User: The target is ribonuclease VapC from Spirochaetales.

Target sequence: MNSEDLPHYLLDTNIISEIVKFVPDFKVIKKIGEHSSDMAISVLTWHELVYGLERLPEGLRKKELSKYVYDDVEQSFPIINFTKSAAEIHAKIRSAIEESGYNLPYADTQIAATAIAEDMILVTRNSRHFSEIEEKFSLKLENWFEDNH

Starting minibinder: HEEYFSLKDPDSLEEIAEELLSAAKNGDLDGLVELLDEVADKHDPDEIEYLFELLFERFDETDSDSEDFLEAKSAIYRFYIKYIFLRIRRRRRR

A model of the two together, with the target as the first chain:
Amino acid sequence: MNSEDLPHYLLDTNIISEIVKFVPDFKVIKKIGEHSSDMAISVLTWHELVYGLERLPEGLRKKELSKYVYDDVEQSFPIINFTKSAAEIHAKIRSAIEESGYNLPYADTQIAATAIAEDMILVTRNSRHFSEIEEKFSLKLENWFEDNH
Amino acid sequence: HEEYFSLKDPDSLEEIAEELLSAAKNGDLDGLVELLDEVADKHDPDEIEYLFELLFERFDETDSDSEDFLEAKSAIYRFYIKYIFLRIRRRRRR
Repeated sequence: MNSEDLPHYLLDTNIISEIVKFVPDFKVIKKIGEHSSDMAISVLTWHELVYGLERLPEGLRKKELSKYVYDDVEQSFPIINFTKSAAEIHAKIRSAIEESGYNLPYADTQIAATAIAEDMILVTRNSRHFSEIEEKFSLKLENWFEDNH
Repeated sequence: HEEYFSLKDPDSLEEIAEELLSAAKNGDLDGLVELLDEVADKHDPDEIEYLFELLFERFDETDSDSEDFLEAKSAIYRFYIKYIFLRIRRRRRR
């Protein structure tokens, strides 16, 4: 039995970005409500959020997103580190996908490794992009933009 | 799925949902925000969750692309998201 406080869902950047849209996807928002106490992000997702913010020109949008990132996301979600265990799993993932010619961004492979290492469910819009990792490494996936199939 | 039977007054929540939907359909953003603030002040988390399940179902059933209705949906989603984040932060501080 894991600690009762450990989150089971690892949200990627697609999910975090959906929340701030003018009219977010209803299915995503419902899932966020259902799992509100059971969600985390990886440090790789945190990096993507902060980098995305740093690239924006000064203005109202940057101010609004900065508030979201630092007041809402940072204060609300545990940020899961990229550990030694995740790094070892990540190396195996990289070797396997290089052999197959599969093209997945480096950060995405790190996020997948984090989910596997921590026995979490990776929540992503791009679930099909992770299908080889899912199959070979038993990565748990959910796509909250779609009904369960 | 959340249990209905833990709710104190589900008929009152149904009435509130209809008022919110009516305000959204009429483009009454000021009335909508005022009612949402009252709801947050007077209801516990189970009641809030039930109310928003009703609203999301009603939104899925409403076939409108009007700019006023989309603004109302956005406001309701913003409120719910803000509510979720506040609840998460309160738990982490304890």

Expert: Every structure and binding effect discussed here is a computational prediction, not a measurement.

User: If F52M and Y77L were made, would binding suffer?

Expert: No, predicted binding improves greatly, and this becomes the current lead. Binder Tyr77 rests against target Pro24, whereas Leu77 also reaches Phe26 and Ile29. Binder Phe56 gains contact with target Lys30. Position 52 makes no steady contact either way, so leucine's fit to this nonpolar patch is the likelier cause, though it is not tested alone.

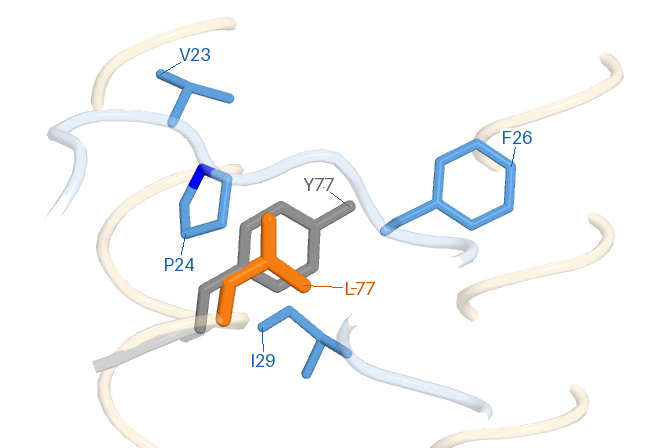
Y77L beside target Pro24, Phe26 and Ile29, with the old side chain gray, the new one orange and target residues blue. These views use one predicted model apiece and draw its polar contacts as dashes; the text counts only contacts that most of the models share.

User: How would you characterise the impact of R89I and R92Q on the bound state?

Expert: It is strongly destabilised in the model. Binder Arg89 forms a salt bridge with target Asp72 and a hydrogen bond to the Asp71 backbone. Isoleucine can make neither and simply lies against Gln75. Binder Gln92 also loses Arg92's bond to the target Gln75 backbone. Both substitutions remove positive charge near an acidic stretch, which probably hurts.

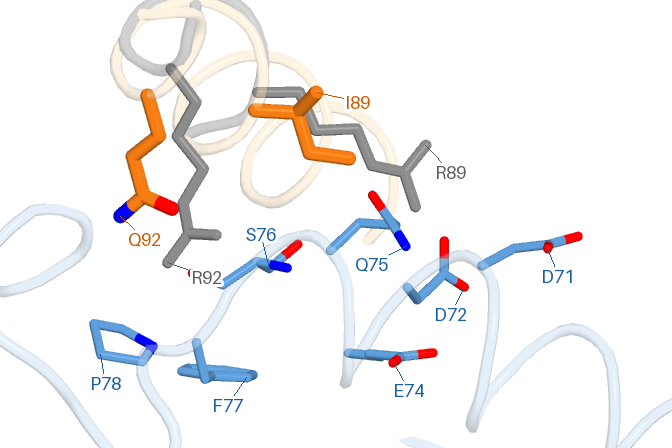
R89I and R92Q near target Asp71, Asp72, Gln75 and Ser76.

User: Do F56Y and R89N cost us anything in binding?

Expert: Yes, a great deal of predicted binding is lost. Binder Asn89 hydrogen-bonds to target Ser76, which seems a poor trade for the Asp71 and Asp72 links. Binder Tyr56 stays on target Phe26 but swaps Lys30 for Lys27. Binder Asp60 and Ile84 also lose contact with target Phe26 and Ile32, respectively.

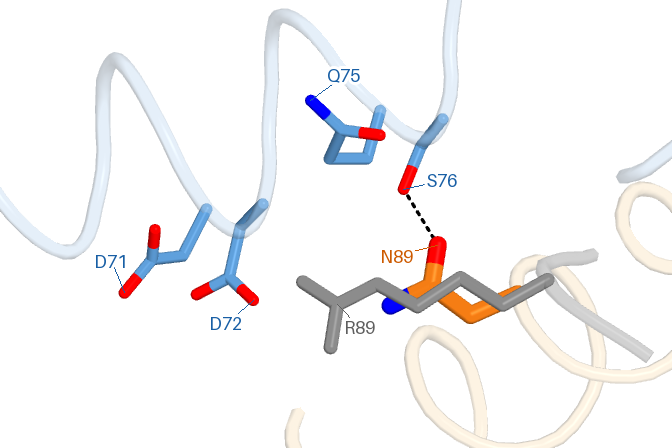
R89N near target Asp71, Asp72, Gln75 and Ser76.

User: Would F56L, S74A, F85W and R87Y together be a gain or a loss?

Expert: A large predicted loss, with no reliable placement of the binder. In the current lead, binder Ser74 hydrogen-bonds to the target Phe22 backbone, which alanine's side chain cannot do. Binder Phe85 nestles among target Ile19, Tyr68, Asp72, Ser76 and Phe77, where tryptophan needs more room. Either could matter, as could the other substitutions.

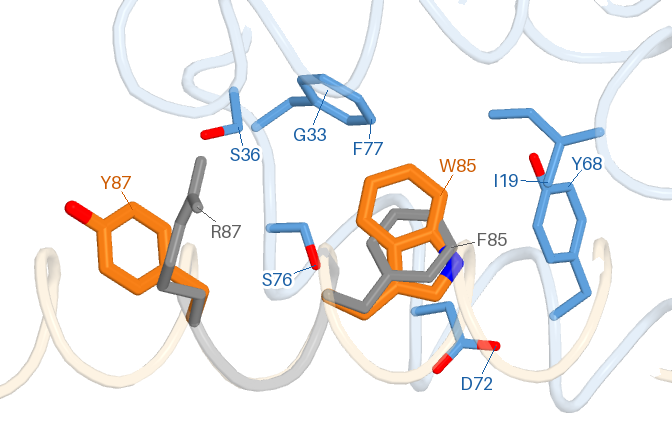
F85W and R87Y near target Ile19, Ser36, Tyr68 and Phe77.

User: With L77S and R78Y, would binding suffer?

Expert: Yes, it is expected to. Binder Ser77 keeps target Pro24 but loses Phe26 and Ile29, presumably being too small and polar for that patch. Binder Tyr78 gives up Arg78's hydrogen bond to the target Lys21 backbone and finds no lasting replacement.

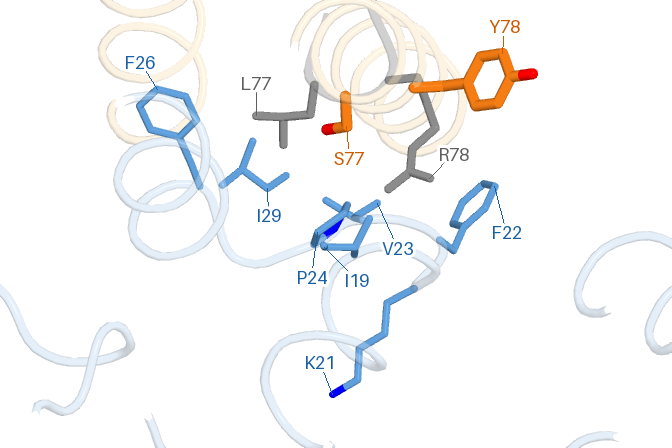
L77S and R78Y near target Lys21, Pro24, Phe26 and Ile29.

User: What do Y80N and R91K do to the bound state?

Expert: They destabilise the modelled complex sharply. Binder Tyr80 covers target Ile29 and Gly33, while the smaller Asn80 only grazes Ile29. Binder Lys91 still touches target Ser37 but lacks arginine's hydrogen bond. Further away, binder Lys73, Ser74 and Arg92 lose contacts, suggesting that the whole helix sits differently.

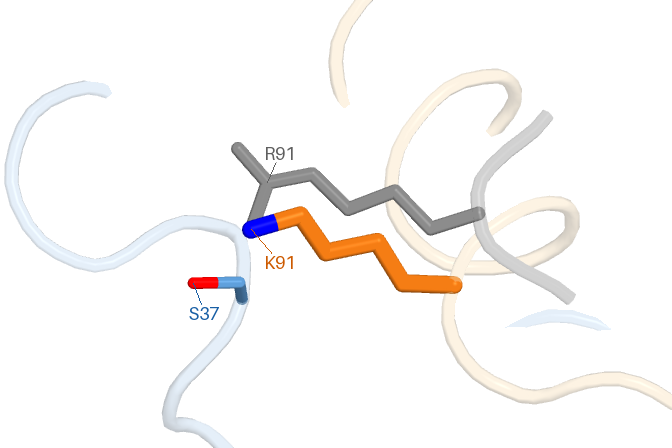
R91K beside target Ser37.

User: Is there a binding cost to F56N and R89I?

Expert: Yes, predicted binding drops. Binder Ile89 again trades the target Asp71 and Asp72 links for contact with Gln75, and binder Asn56 retains target Phe26 but not Lys30. Every uncharged replacement at 89 so far accompanies a loss, which suggests that the charge matters, although another substitution is always present.

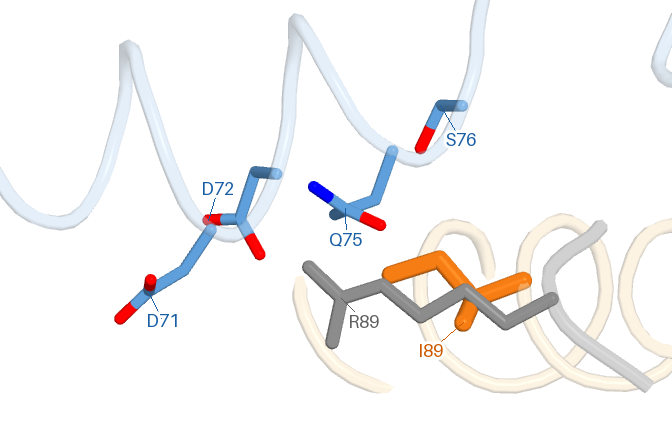
R89I near target Asp71, Asp72 and Gln75.

User: Would F56Q, L77R, I84K and R87M be a gain or a loss?

Expert: A heavy predicted loss, and the binder's position becomes uncertain. Binder Leu77 and Ile84 sit on largely nonpolar surface, the latter on target Ile32 and Gly33. Burying charges there is plausibly costly, but no dependable new contacts are available to confirm that.

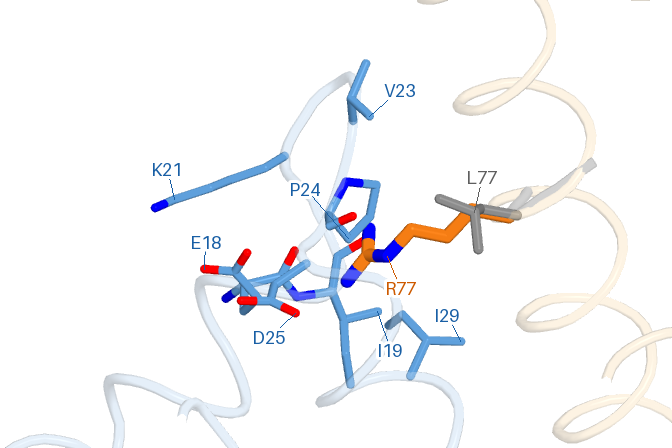
L77R laid onto the earlier design's pose, near target Val23, Pro24 and Ile29.

User: If I84V and R89K were made, would binding suffer?

Expert: No, computed binding improves, making this the current lead. Binder Val84 keeps target Ile32 and Gly33. Binder Lys89 preserves the Asp72 salt bridge and Asp71 backbone bond, and adds target Gln75. Binder Met52 and Tyr80 now reach target Phe26, and Leu77 reaches Val23, though a few other contacts lapse. Keeping the chemistry while trimming the side chains may let the helix settle better.

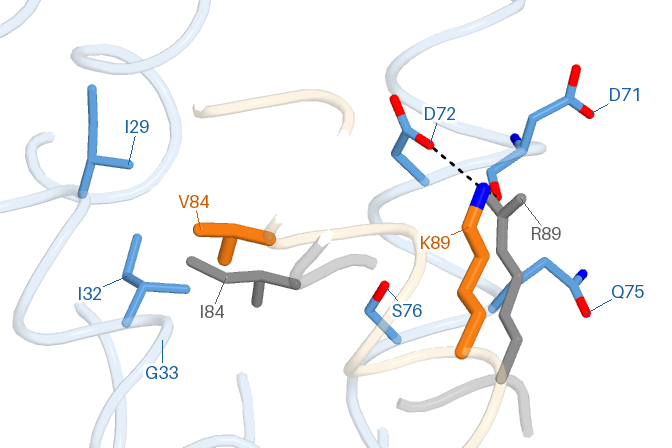
I84V and R89K near target Ile32, Gly33, Asp71, Asp72 and Gln75.

User: How would you characterise the impact of L70P and Y80S?

Expert: The predicted bound state is severely destabilised, with no trustworthy docking. Binder Leu70 hardly meets the target, but proline could disrupt the main binding helix. Serine at 80 removes the ring that now lies across target Phe26, Ile29 and Lys30. Their effects cannot be separated.

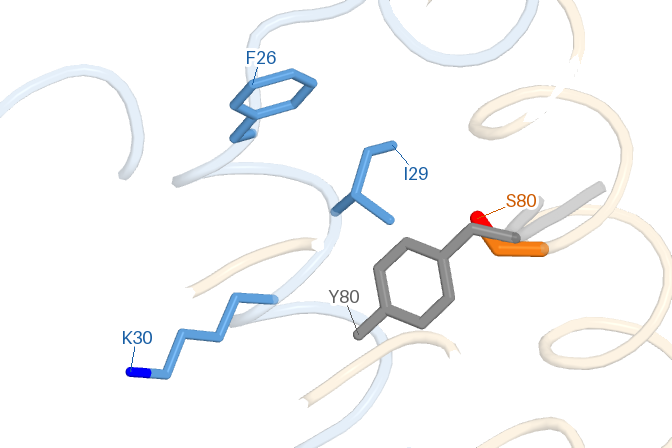
Y80S near target Phe26, Ile29 and Lys30.

User: Do F85I and R92H cost us anything?

Expert: Yes, predicted binding falls steeply, and no convincing arrangement emerges. Isoleucine may not fill the space binder Phe85 occupies beside target Tyr68 and Phe77. Histidine, shorter and mostly neutral, may not reproduce binder Arg92's contacts with target Gln75, Ser76 and Pro78.

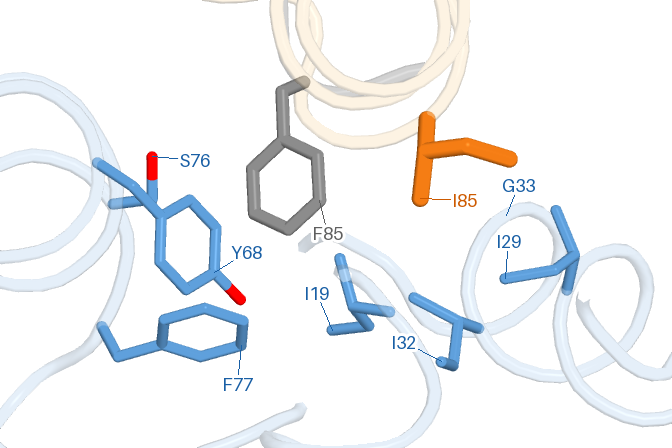
F85I near target Ile19, Tyr68, Ser76 and Phe77.

User: Are F56E and R78N a gain or a loss?

Expert: A predicted loss. Binder Glu56 stays on target Phe26 and gains a salt bridge with Lys30. However, binder Arg78 in the current lead bonds to the target Ile19 and Lys21 backbones and leans on Pro24, and the shorter Asn78 holds none of these. Binder Tyr80 and Ile81 also shed contacts. The new salt bridge apparently cannot compensate.

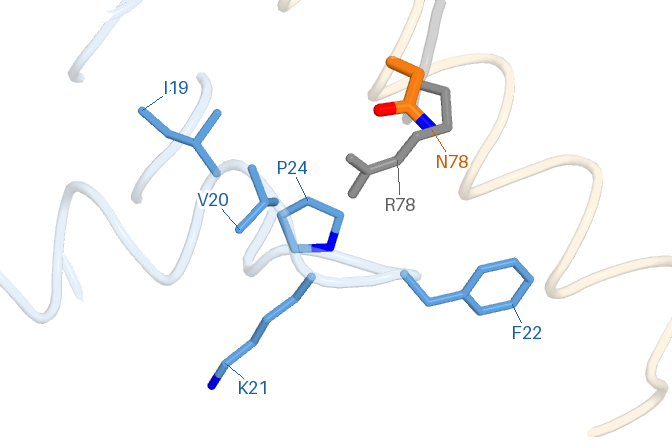
R78N near target Ile19, Lys21 and Pro24.

User: Would binding suffer with F56W, F85W, K89R and R91N?

Expert: Yes, modelled binding weakens. Binder Trp56 and Trp85 touch the same target residues as the phenylalanines, so the extra bulk brings no new partners. Binder Arg89 retains target Asp72 but loses Asp71 and Gln75, while binder Asn91 gains a hydrogen bond to target Ser36. With contacts both gained and lost, the cause is unclear.

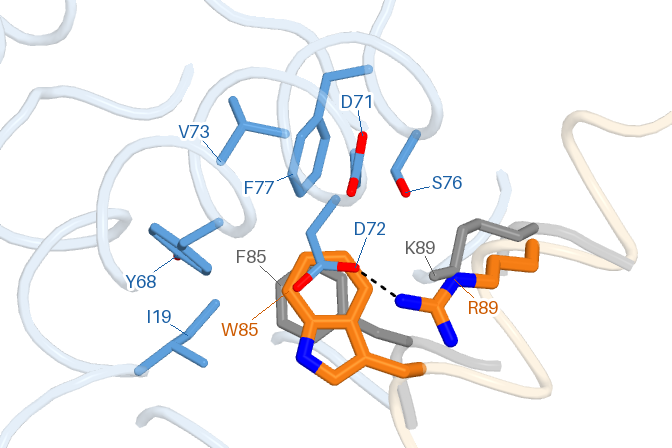
F85W and K89R near target Ile19, Tyr68, Asp71, Asp72 and Phe77.

User: What is the impact of I81A and R91W on the bound state?

Expert: It is essentially unaltered in the prediction, so the current lead stays. Binder Ala81 keeps target Ile29 but loses Ile19 and Pro24, and binder Leu77 and Arg78 lose some contacts too. Binder Trp91 settles against target Ser37, which Arg91 only brushes. That might offset the losses, but the contacts do not clearly explain the tie.

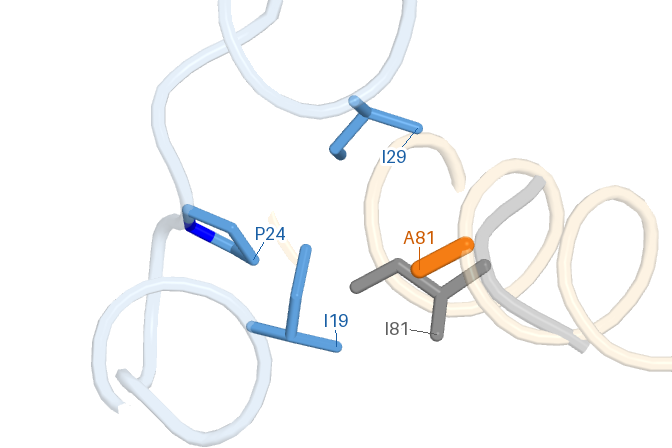
I81A near target Ile19, Pro24 and Ile29.

User: Do E53D, F56M, E71T and R91L cost any binding?

Expert: No, predicted binding gains, and this becomes the current lead. Binder Asp53 keeps the salt bridge with target Lys30, and binder Glu49 now joins it. Binder Met56 stays on target Phe26, so a ring seems unnecessary there. Binder Thr71 and Leu91 scarcely reach the target, while Lys89 adds target Ser76 and Arg92 bonds to the Glu74 backbone. These added contacts may explain the gain, but no single substitution can be credited.

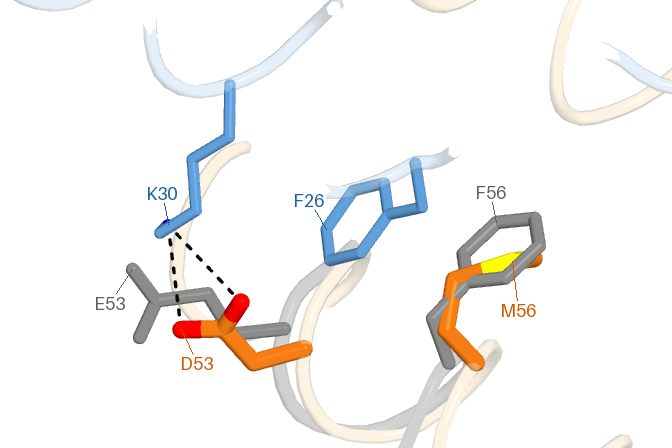
E53D and F56M beside target Phe26 and Lys30.

User: Would L70I and R78K be a gain or a loss?

Expert: Neither, as predicted binding is about level, and the current lead is kept. Binder Ile70 makes closer contact with target Phe22 than leucine does. Binder Lys78 loses target Ile19 and Pro24 but retains the Lys21 backbone bond that tyrosine and asparagine lack. A long, positive hydrogen-bond donor may be enough there.

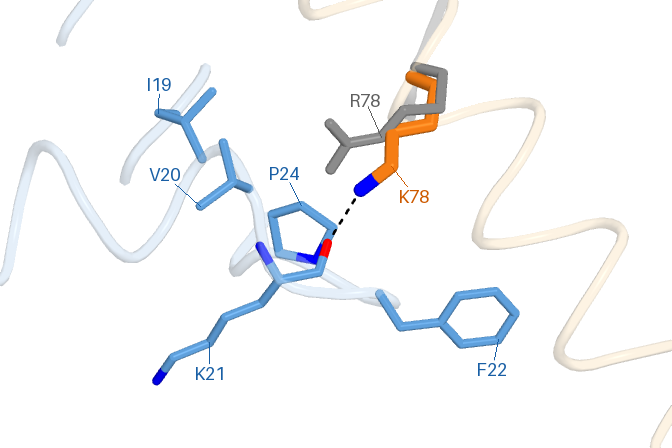
R78K near target Ile19, Lys21 and Pro24.

User: Which design is best overall?

Expert: The one carrying F52M, E53D, F56M, E71T, Y77L, I84V, R89K and R91L. It has a confidently modelled interface and is predicted to bind far better than the start.

Its sequence: HEEYFSLKDPDSLEEIAEELLSAAKNGDLDGLVELLDEVADKHDPDEIEYLMDLLMERFDETDSDSEDFLTAKSAILRFYIKYVFLRIKRLRRR

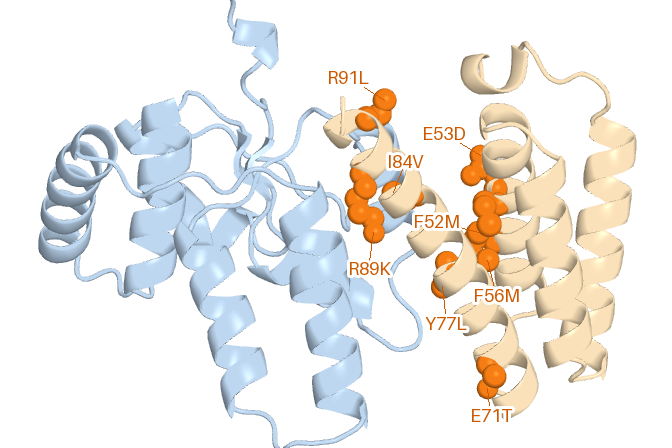
The whole final complex, with the target pale blue, the binder pale orange and side chains that differ from the start as orange spheres.

User: What does this target want from a binder?

Expert: The predictions favor a helix with a nonpolar face along the target's Ile19, Pro24, Phe26, Ile29 and Ile32. On the binder, that means leucine at 77, an aromatic ring at 80, a small branched residue at 84, and phenylalanine at 85 beside target Tyr68 and Phe77. Binder Ile81 and Ile88 extend that face, though 81 tolerates alanine alongside R91W. From the neighbouring helix, binder Met52 and Met56 cover target Phe26.

Around this core, they favor positive binder side chains: lysine at 89 for target Asp71 and Asp72, arginine or lysine at 78 for the Lys21 backbone, and arginine at 92 for the Glu74 and Gln75 backbones. Binder Ser74 bonds to the target Phe22 backbone, and acidic binder residues at 49 and 53 pair with target Lys30.

They disfavor removing the charge at binder positions 78, 89 or 92, putting polar or charged residues at 77, 80 or 84, replacing Phe85, and placing proline in the binding helix. Since the substitutions always come in groups, each preference remains an inference.